The starting design is a 63-residue helical minibinder against the antigenic cell wall galactomannoprotein of Conoideocrella luteorostrata.

Target: MLVKSVLGAAVFAATALADLTSVNNALIKINKDIGSLNTTINGWDGQLFSAIPILAQSWGLEGTIKSGTKTADSSGPLNFDETLVIADSTADVAISAHSILANMVATKPKFDKIIVGTPFALGILKNLRNETAALATSIISKVPAELQPIAKELVGGIDADFAAAVKTYGG

Starting design: SRKKLMLRLFKSFKKAANAFAGIDDDDEDEEEDEEDDAAHLEQLDLIMASMTDEELEELDKKL

This is the structural model for those sequences.
């Protein structure tokens, strides 16, 4: 009886601490993977065969974002202090997202020289935009109601960067 | 056939993507992946339309 009660309490407490940590770690990993993909784009020589790692890594980044969405979906509501931690990590993601999307726009002349380069880049952008929107929706649903408008504004900035890049590639 | 090669490349890309992301292949939910698979197959079909069968076989070996 007492051992079962202690084990139940320990599991319950560990789950509560894991919510913030898991969501925050998911954002940190997304930020890292954005940086890695951005480095790959920076090193690309403009040829189709050497663009293949960009596609594979974009699929990988989609997976990292989806894993983050599942983590956020499983989280309980975040309190005010936990939301401030998440906001800080989200701001870091926004900076990295802005950088990679600006880099994709700057790289458009290289994609234009490949027969299928423009639809290739556009597909990457649209898929990542969709996954990012799903993550944002999930995280915002866990944020205290009074902070949700501020969270939506921050996320809206990320989506605006996606929209500009998509428009540049003819989307 | 090109369809068999496409499906083999699809699996190779998924493996490379998971390695990049550090995602265990066993953790993927197959039901939730069907819409993603369709989008990924469209991207792969786009690339395959611009490559010869020899180039695609070389790509598969590198992945």
């Amino acid at each position: 009886m007492l051992v079962k009660s202690v084990l139940g309490a320990a599991v319950f407490a560990a789950t509560a601490l894991a919510d913030l940590t898991s969501v925050n770690n998911a954002l940190i990993k997304i930020n890292k993977d954005i940086g890695s993909l951005n480095t790959t784009i920076n090193g690309w020589d403009g040829q189709l065969f050497s663009a293949i790692p960009i596609l594979a890594q974009s699929w990988g980044l989609e997976g990292t974002i989806k894993s983050g969405t599942k983590t956020a979906d499983s989280s309980g509501p975040l309190n005010f202090d936990e939301t401030l931690v998440i906001a800080d990590s989200t701001a870091d993601v926004a900076i990295s997202a802005h950088s990679i999307l600006a880099n994709m726009v700057a790289t458009k002349p290289k994609f234009d020289k490949i027969i299928v380069g423009t639809p290739f880049a556009l597909g990457i952008l649209k898929n990542l935009r969709n996954e990012t929107a799903a993550l944002a929706t999930s995280i915002i649903s866990k944020v205290p109601a009074e902070l949700q408008p501020i969270a939506k504004e921050l996320v809206g900035g990320i989506d605006a960067d996606f929209a500009a890049a998509v428009k540049t590639y003819g989307g | 056939s090109r369809k068999k090669l496409m499906l083999r490349l699809f699996k190779s890309f998924k493996k490379a993507a998971n390695a990049f992301a550090g995602i265990d292949d066993d953790d993927e939910d197959e039901e939730e992946d069907e819409e993603d698979d369709a989008a990924h197959l469209e991207q792969l079909d786009l690339i395959m339309a611009s490559m010869t069968d020899e180039e695609l076989e070389e790509l598969d070996k590198k992945l």

The structures and binding effects described here are computed, not measured.

The binder's first helix lies along a target helix, with Phe10, Phe13, Lys14 and Ala17 gathered around the target's Trp59. Its third helix reaches the same tryptophan through His40 and Gln43, while Leu46 and Ile47 meet a hydrophobic patch around the target's Phe120. Its fourth helix rests against the target's Phe49. All substitutions are in the binder.

## Trial 1: position 32

Glu32, a loop residue with no lasting target contact, changes to Phe. This substitution is predicted to be neutral for binding and is not kept. The ring finds no steady partner either, which probably explains the result, and the binder's Leu46 loses touch with the target's Phe120.

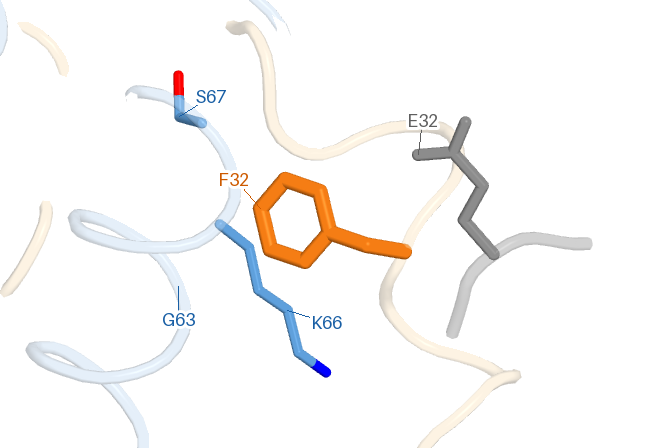
Glu32 to Phe near the target's Gly63, Lys66 and Ser67, with the old binder laid onto the new pose, the old side chain gray, the new one orange and target residues blue. In every panel, a dashed line is a polar contact in that particular model; the description keeps to bonds found in a majority of the models.

## Trial 2: positions 20, 58 and 59

The substitutions are Phe20 to Leu, Glu58 to Asp and Leu59 to Gly. Phe20 lies against the target's Asp33, Ser36, Gln57 and Gly60; the other two touch its Phe49, and Leu59 also its Ile52. In the model, the set severely impairs binding and is dropped. No reliable placement emerges. Shrinking side chains at both ends of the interface may cost too much packing, and glycine could also loosen the fourth helix.

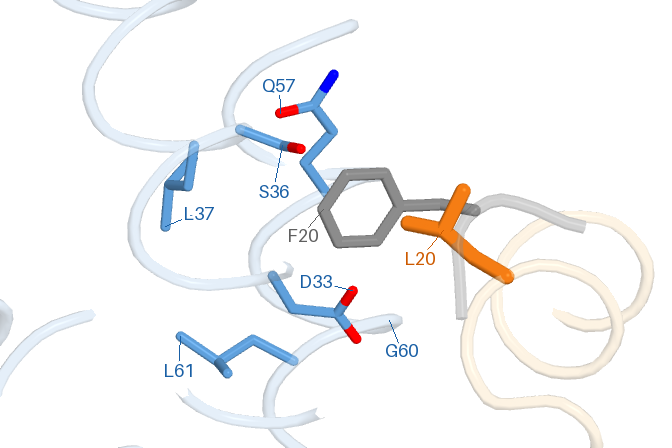
Phe20 to Leu among the target's Asp33, Ser36, Gln57 and Gly60.

## Trial 3: positions 13, 31 and 55

Consider Phe13 to Val, Glu31 to Leu and Glu55 to Asp. Phe13 touches the target's Ile52, Leu55, Ala56 and Trp59, Glu31 has no regular partner, and Glu55 grazes the target's Phe49. Predicted affinity rises, and this becomes the running best. Val13 retains Ala56 and Trp59, Leu31 meets the target's Lys70, and Asp55 settles against Phe49. The binder's Leu44 also gains the target's Trp59, and Ser50 its Leu48 and Ile115. A smaller residue 13 may let the third helix sit closer, though the three effects cannot be separated.

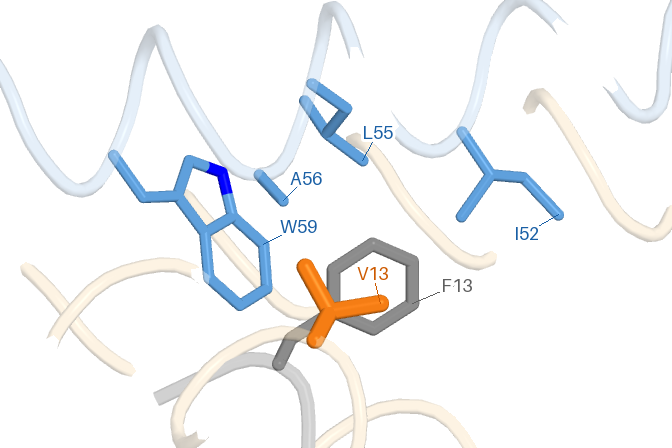
Phe13 to Val beside the target's Ile52, Leu55, Ala56 and Trp59.

## Trial 4: positions 40 and 43

His40 changes to Ile and Gln43 to Met. His40 touches the target's Trp59 and hydrogen-bonds to its Glu62, while Gln43 touches its Leu55 and hydrogen-bonds to Trp59. This binder is predicted to fall far short of the running best and is set aside. Ile40 still meets Trp59, and Met43 adds the target's Phe120, Gly123 and Ile124, but the hydrogen bonds disappear. Extra hydrophobic contact apparently cannot replace that polar pairing.

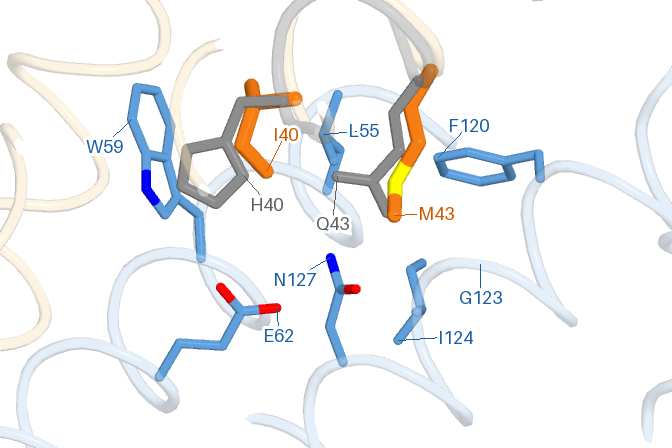
Gln43 to Met and His40 to Ile around the target's Leu55, Trp59, Glu62 and Phe120.

## Trial 5: positions 26 and 44

Asp26, clear of the target, changes to Glu, and Leu44, against the target's Leu55 and Trp59, to Ile. With both in place, computed binding is stronger, giving a new running best. Glu26 stays out of contact and Ile44 keeps only Trp59, but the binder's Val13 gains the target's Leu55, and Lys14 its Trp59. The branched isoleucine may help the first helix settle, although Glu26 could contribute.

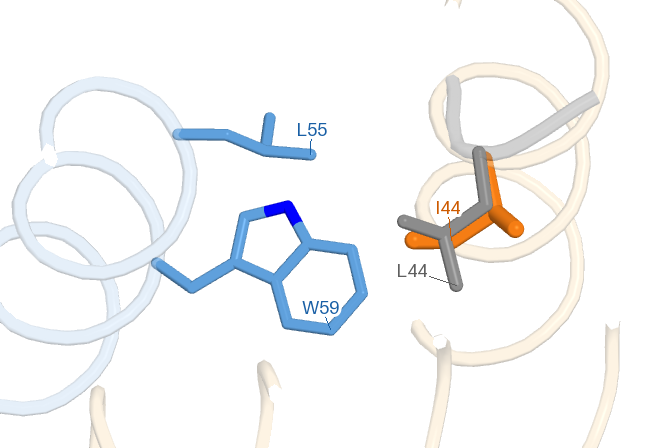
Leu44 to Ile next to the target's Leu55 and Trp59.

## Trial 6: positions 10 and 55

Phe10, on the target's Trp59, changes to His, and Asp55, on its Phe49, to Leu. The variant is expected to bind on a par with the running best, which stands. His10 keeps a ring against Trp59, while Leu55 only brushes the target's Leu48 and Phe49. Both positions seem to have some latitude.

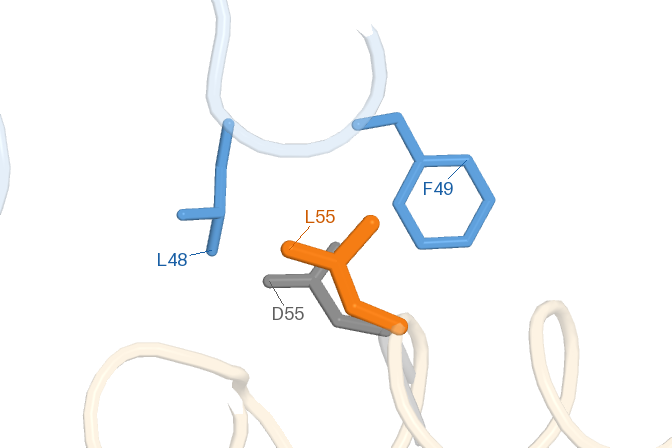
Asp55 to Leu near the target's Leu48 and Phe49.

## Trial 7: positions 46 and 59

Leu46, against the target's Val116 and Pro119, changes to Lys, and Leu59, against its Phe49, to Phe. The pair is predicted to be highly detrimental and is discarded. Lys46 hardly reaches Val116, whereas Phe59 keeps Phe49 and adds the target's Ile52. A charge on a hydrophobic patch is the likelier cause, but the binder's Met51 also loses Phe49, so the larger ring may share the blame.

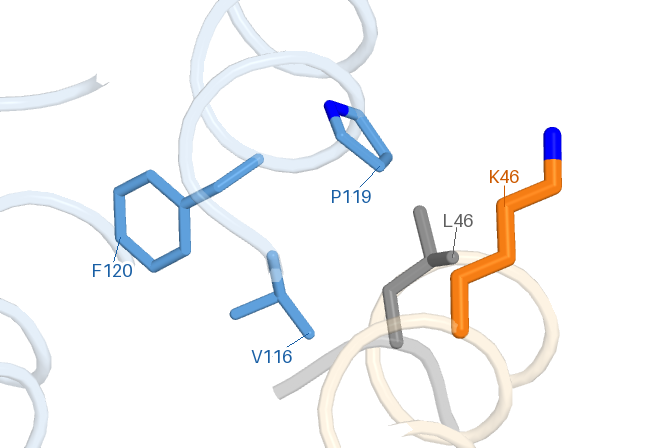
Leu46 to Lys facing the target's Val116, Pro119 and Phe120.

## Trial 8: positions 44, 55 and 59

This trial combines Ile44 to Thr, Asp55 to Phe and Leu59 to Pro. Ile44 touches the target's Trp59, and the others its Phe49. Modeled binding suffers badly, and none is retained. The binder's position becomes uncertain. Proline lacks the backbone NH that a helix relies on and may disrupt the fourth helix, while threonine brings polarity to a hydrophobic contact.

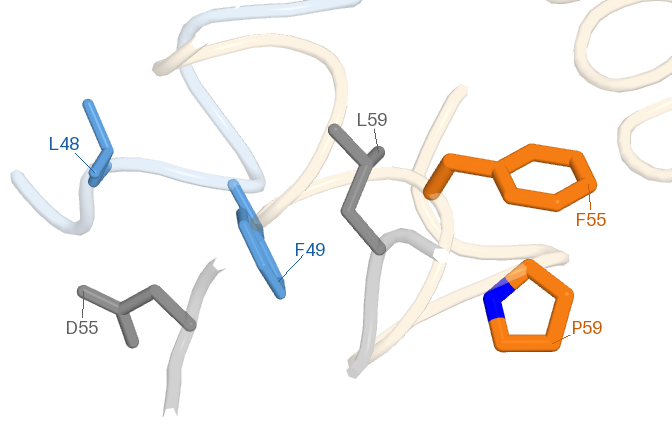
Asp55 to Phe and Leu59 to Pro by the target's Leu48 and Phe49, with the variant laid onto the earlier design's pose.

## Trial 9: positions 30, 51 and 62

Take Glu30 to Ile, Met51 to Gly and Lys62 to Asp. Glu30 forms a salt bridge with the target's Lys70, Met51 covers its Leu48 and Phe49, and Lys62 skims Phe49. Predicted affinity is lower, so the running best stays. Ile30 holds Lys70 through a backbone hydrogen bond, while Gly51 and Asp62 make no lasting contact. Uncovering the hydrophobic pair is a plausible cost.

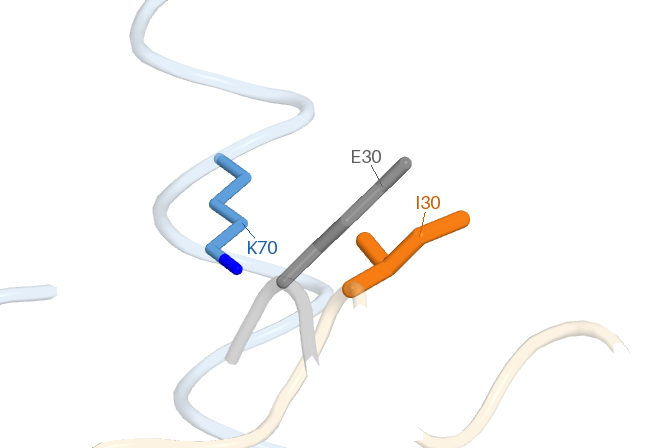
Glu30 to Ile beside the target's Lys70.

## Trial 10: position 44

Ile44, which rests on the target's Trp59, changes to Val. This binder performs like the running best in the prediction and does not replace it. Val44 still touches Trp59, suggesting that isoleucine's extra carbon adds little.

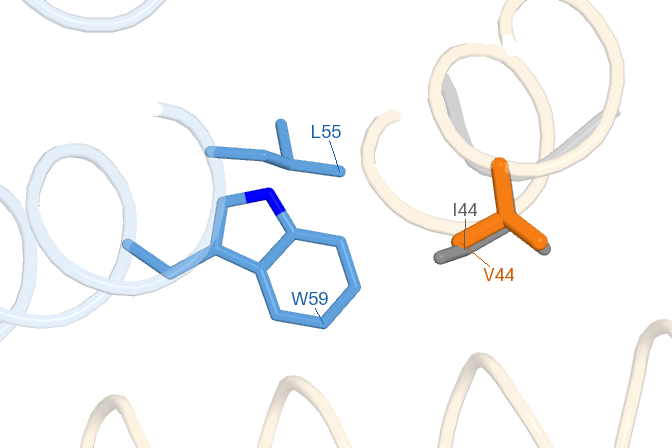
Ile44 to Val near the target's Leu55 and Trp59.

## Trial 11: positions 17, 55 and 59

Ala17 changes to Gln, Asp55 to Arg and Leu59 to Tyr. Ala17 sits against the target's Ala56 and Trp59, and the others against its Phe49. With these in place, predicted binding is far weaker, and the set is rejected. The model yields no dependable complex. Glutamine may be too long for the gap that alanine fills, though the larger residues near Phe49 could also interfere.

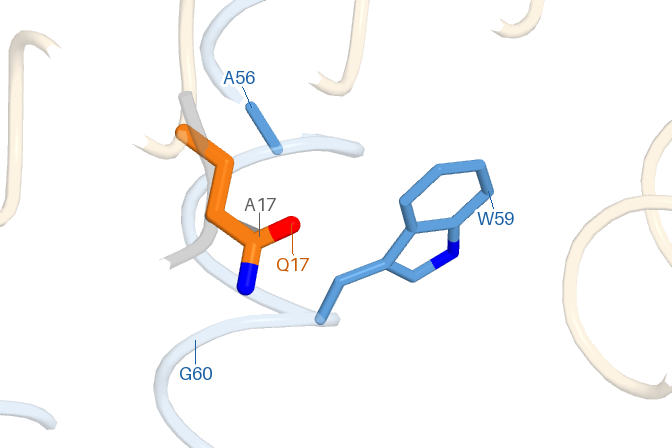
Ala17 to Gln against the target's Ala56, Trp59 and Gly60.

## Trial 12: position 40

His40, which touches the target's Trp59 and hydrogen-bonds to its Glu62, changes to Tyr. The variant is expected to bind much more loosely and is not adopted. This substitution alone leaves the binder without a credible placement. Tyrosine is longer and puts its polar group elsewhere, so, like isoleucine earlier, it probably cannot reproduce histidine's fit with Glu62.

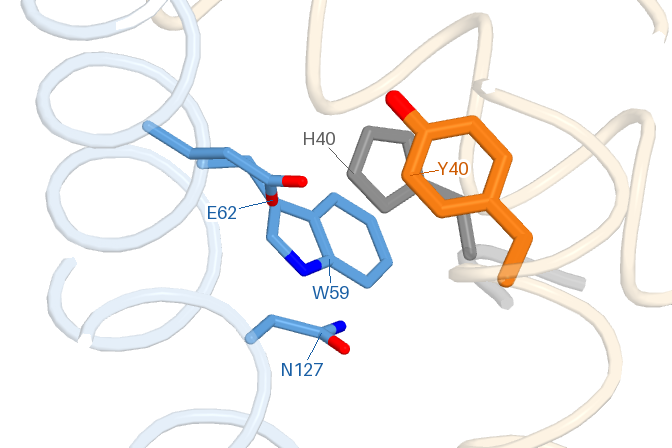
His40 to Tyr among the target's Trp59, Glu62 and Asn127.

## Trial 13: position 30

Glu30, salt-bridged to the target's Lys70, changes to Leu. The predicted effect is neutral, and Glu30 stays. Leu30 has no steady partner, so the bridge looks dispensable. This suggests that the loss in trial 9 owes more to the other substitutions there.

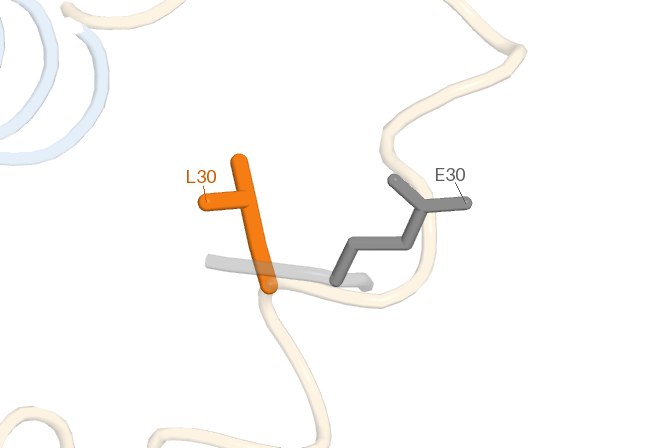
Glu30 to Leu, with the old binder laid onto the new pose and no target residue near enough to draw.

## Trial 14: positions 17 and 23

Ala17, against the target's Ala56 and Trp59, changes to Phe, and Ile23, a loop residue on the target's Gly63, to Met. In the model, the pair sharply impairs binding and is dropped. No trustworthy arrangement is found. As with glutamine, crowding at position 17 is a reasonable explanation, but neither trial isolates it.

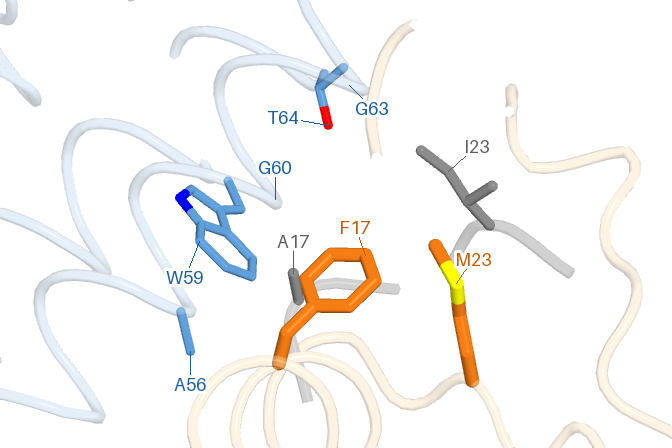
Ala17 to Phe and Ile23 to Met along the target's Ala56, Trp59, Gly60 and Gly63.

## Trial 15: positions 9, 13 and 36

Consider Leu9 to Glu, Val13 to Phe and Asp36 to Asn. Leu9 grazes the target's Ile52, Val13 touches its Leu55, Ala56 and Trp59, and Asp36 forms a salt bridge with its Lys66 while lying near the like charge of its Glu131. Predicted affinity drops steeply, and the running best stands. The binder has no convincing placement. The starting design accommodates Phe13, so the new charge near Ile52 or the removal of Asp36's charge may matter more.

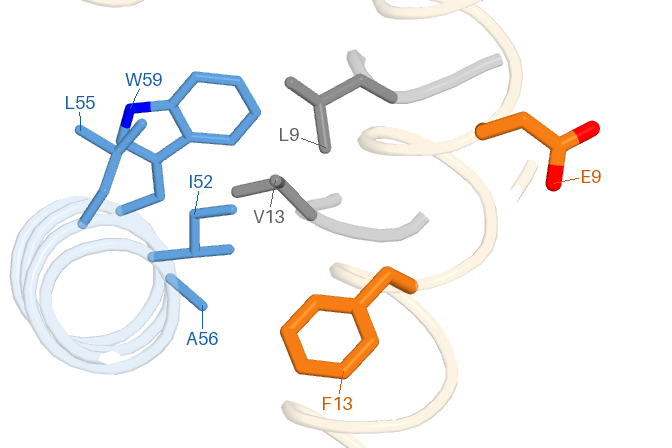
Val13 to Phe and Leu9 to Glu near the target's Ile52, Leu55, Ala56 and Trp59, with the variant laid onto the earlier design's pose.

## Trial 16: positions 41 and 44

Leu41, with no regular target contact, changes to Met, and Ile44, on the target's Trp59, to Val. This binder is predicted to match the running best and is not carried forward. Met41 remains uninvolved and Val44 keeps Trp59, consistent with trial 10.

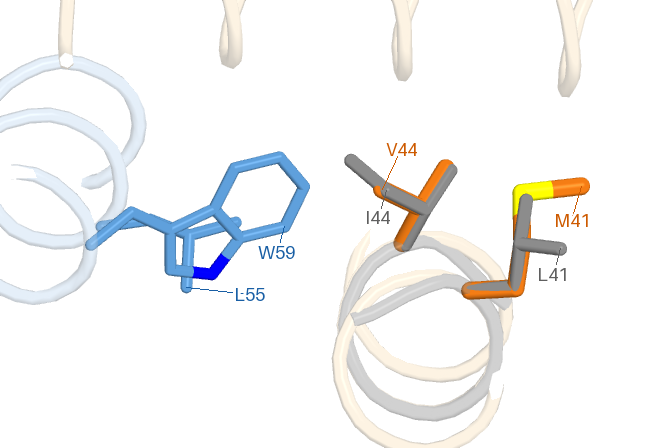
Ile44 to Val and Leu41 to Met, with the target's Leu55 and Trp59.

## Trial 17: positions 39, 47 and 55

The substitutions are Ala39 to Lys, Ile47 to Leu and Asp55 to Glu. Ala39 skims the target's Asn127, Ile47 meets its Leu48, Ile52 and Phe120, and Asp55 touches its Phe49. Computed binding is about the same, so none is kept. Lys39 only brushes the target's Asn127 and Asn130. Leu47 and Glu55 preserve their predecessors' contacts and chemistry, which likely explains the tie.

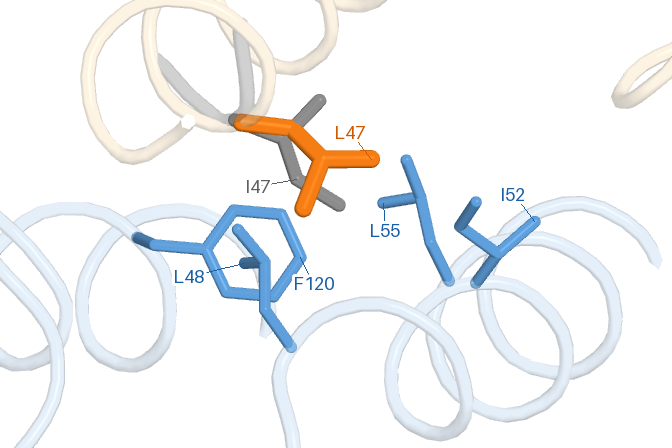
Ile47 to Leu among the target's Leu48, Ile52, Leu55 and Phe120.

## Trial 18: positions 21, 31 and 47

Ala21 changes to Gly, Leu31 to Glu and Ile47 to Thr. Ala21 touches the target's Gly60 and has a backbone hydrogen bond to its Lys29. Leu31 lies along the target's Lys66, Ser67 and Lys70, and Ile47 against its Leu48, Ile52 and Phe120. The variant is expected to bind more loosely and is set aside. Gly21 keeps only the hydrogen bond, Glu31 disengages, and Thr47 makes only faint contact. Each gives up nonpolar packing, so the cost may be shared.

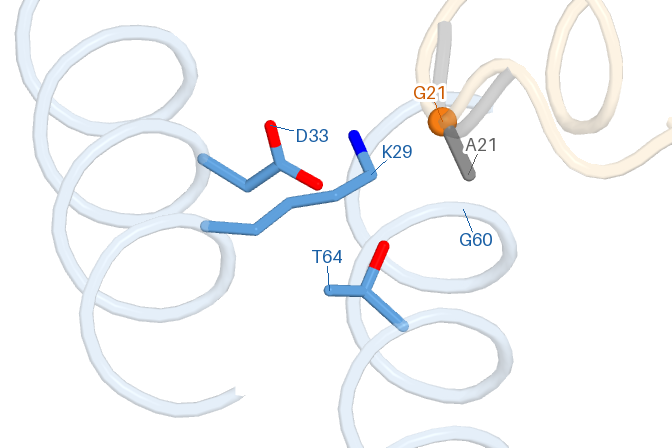
Ala21 to Gly near the target's Lys29, Asp33, Gly60 and Thr64.

## Trial 19: position 32

Glu32, which now grazes the target's Lys66, again changes to Phe. Applied to this binder, the substitution is predicted to be beneficial, and it is kept. Phe32 lies against the target's Glu62, Gly63 and Lys66, where glycine leaves room for a flat ring. The same change finds no partner in trial 1, so the substitutions retained since then, perhaps the neighboring Leu31, appear to have brought this loop within reach.

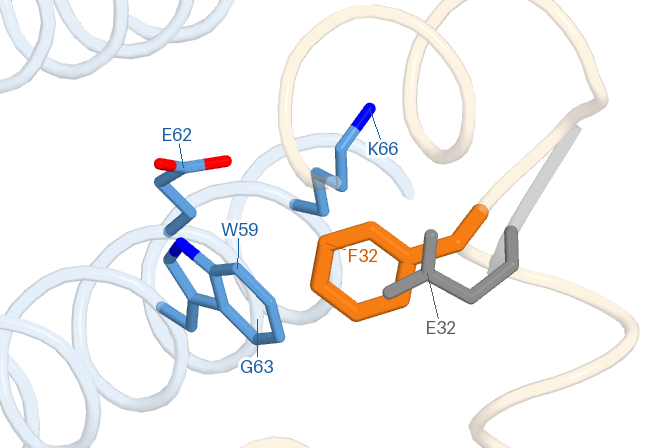
Glu32 to Phe by the target's Trp59, Glu62, Gly63 and Lys66.

## The final design and what the target favors

The best design overall comes from trial 19 and carries Phe13 to Val, Asp26 to Glu, Glu31 to Leu, Glu32 to Phe, Leu44 to Ile and Glu55 to Asp. It is predicted to bind far better than the start, with a confidently modeled interface.

Final design: SRKKLMLRLFKSVKKAANAFAGIDDEDEDELFDEEDDAAHLEQIDLIMASMTDEDLEELDKKL

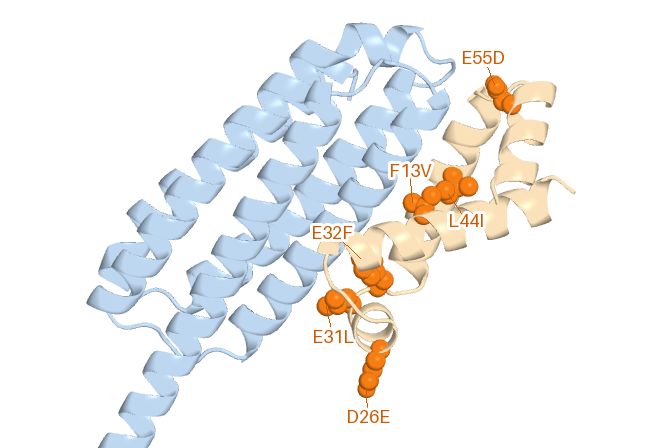
The whole final complex, with the target pale blue, the binder pale orange and side chains that differ from the start as orange spheres.

The predictions favor a close fit around the target's Trp59: compact side chains at binder positions 13 and 17, Ile or Val at 44, and the hydrogen-bonding His40 and Gln43. His40 has the most direct support, since Tyr alone there causes a large predicted loss.

Mostly on the evidence of combined substitutions, they also favor hydrophobic Leu46, Ile or Leu at 47, Met51 and Leu59 over the target's Leu48, Phe49, Ile52, Val116 and Phe120. Along the central target helix, they favor keeping Phe20 near Gly60 and Asp36 opposite Lys66, with Leu31 and, where the loop can reach, Phe32 near Gly63 and Lys66. Binder positions 10, 30, 39, 41 and 55 tolerate some variation.

The predictions argue against bulk at binder position 17, nonpolar replacement of His40 and Gln43, charged or polar side chains at 46 and 47, and glycine or proline in place of the residues that cover the target's Phe49.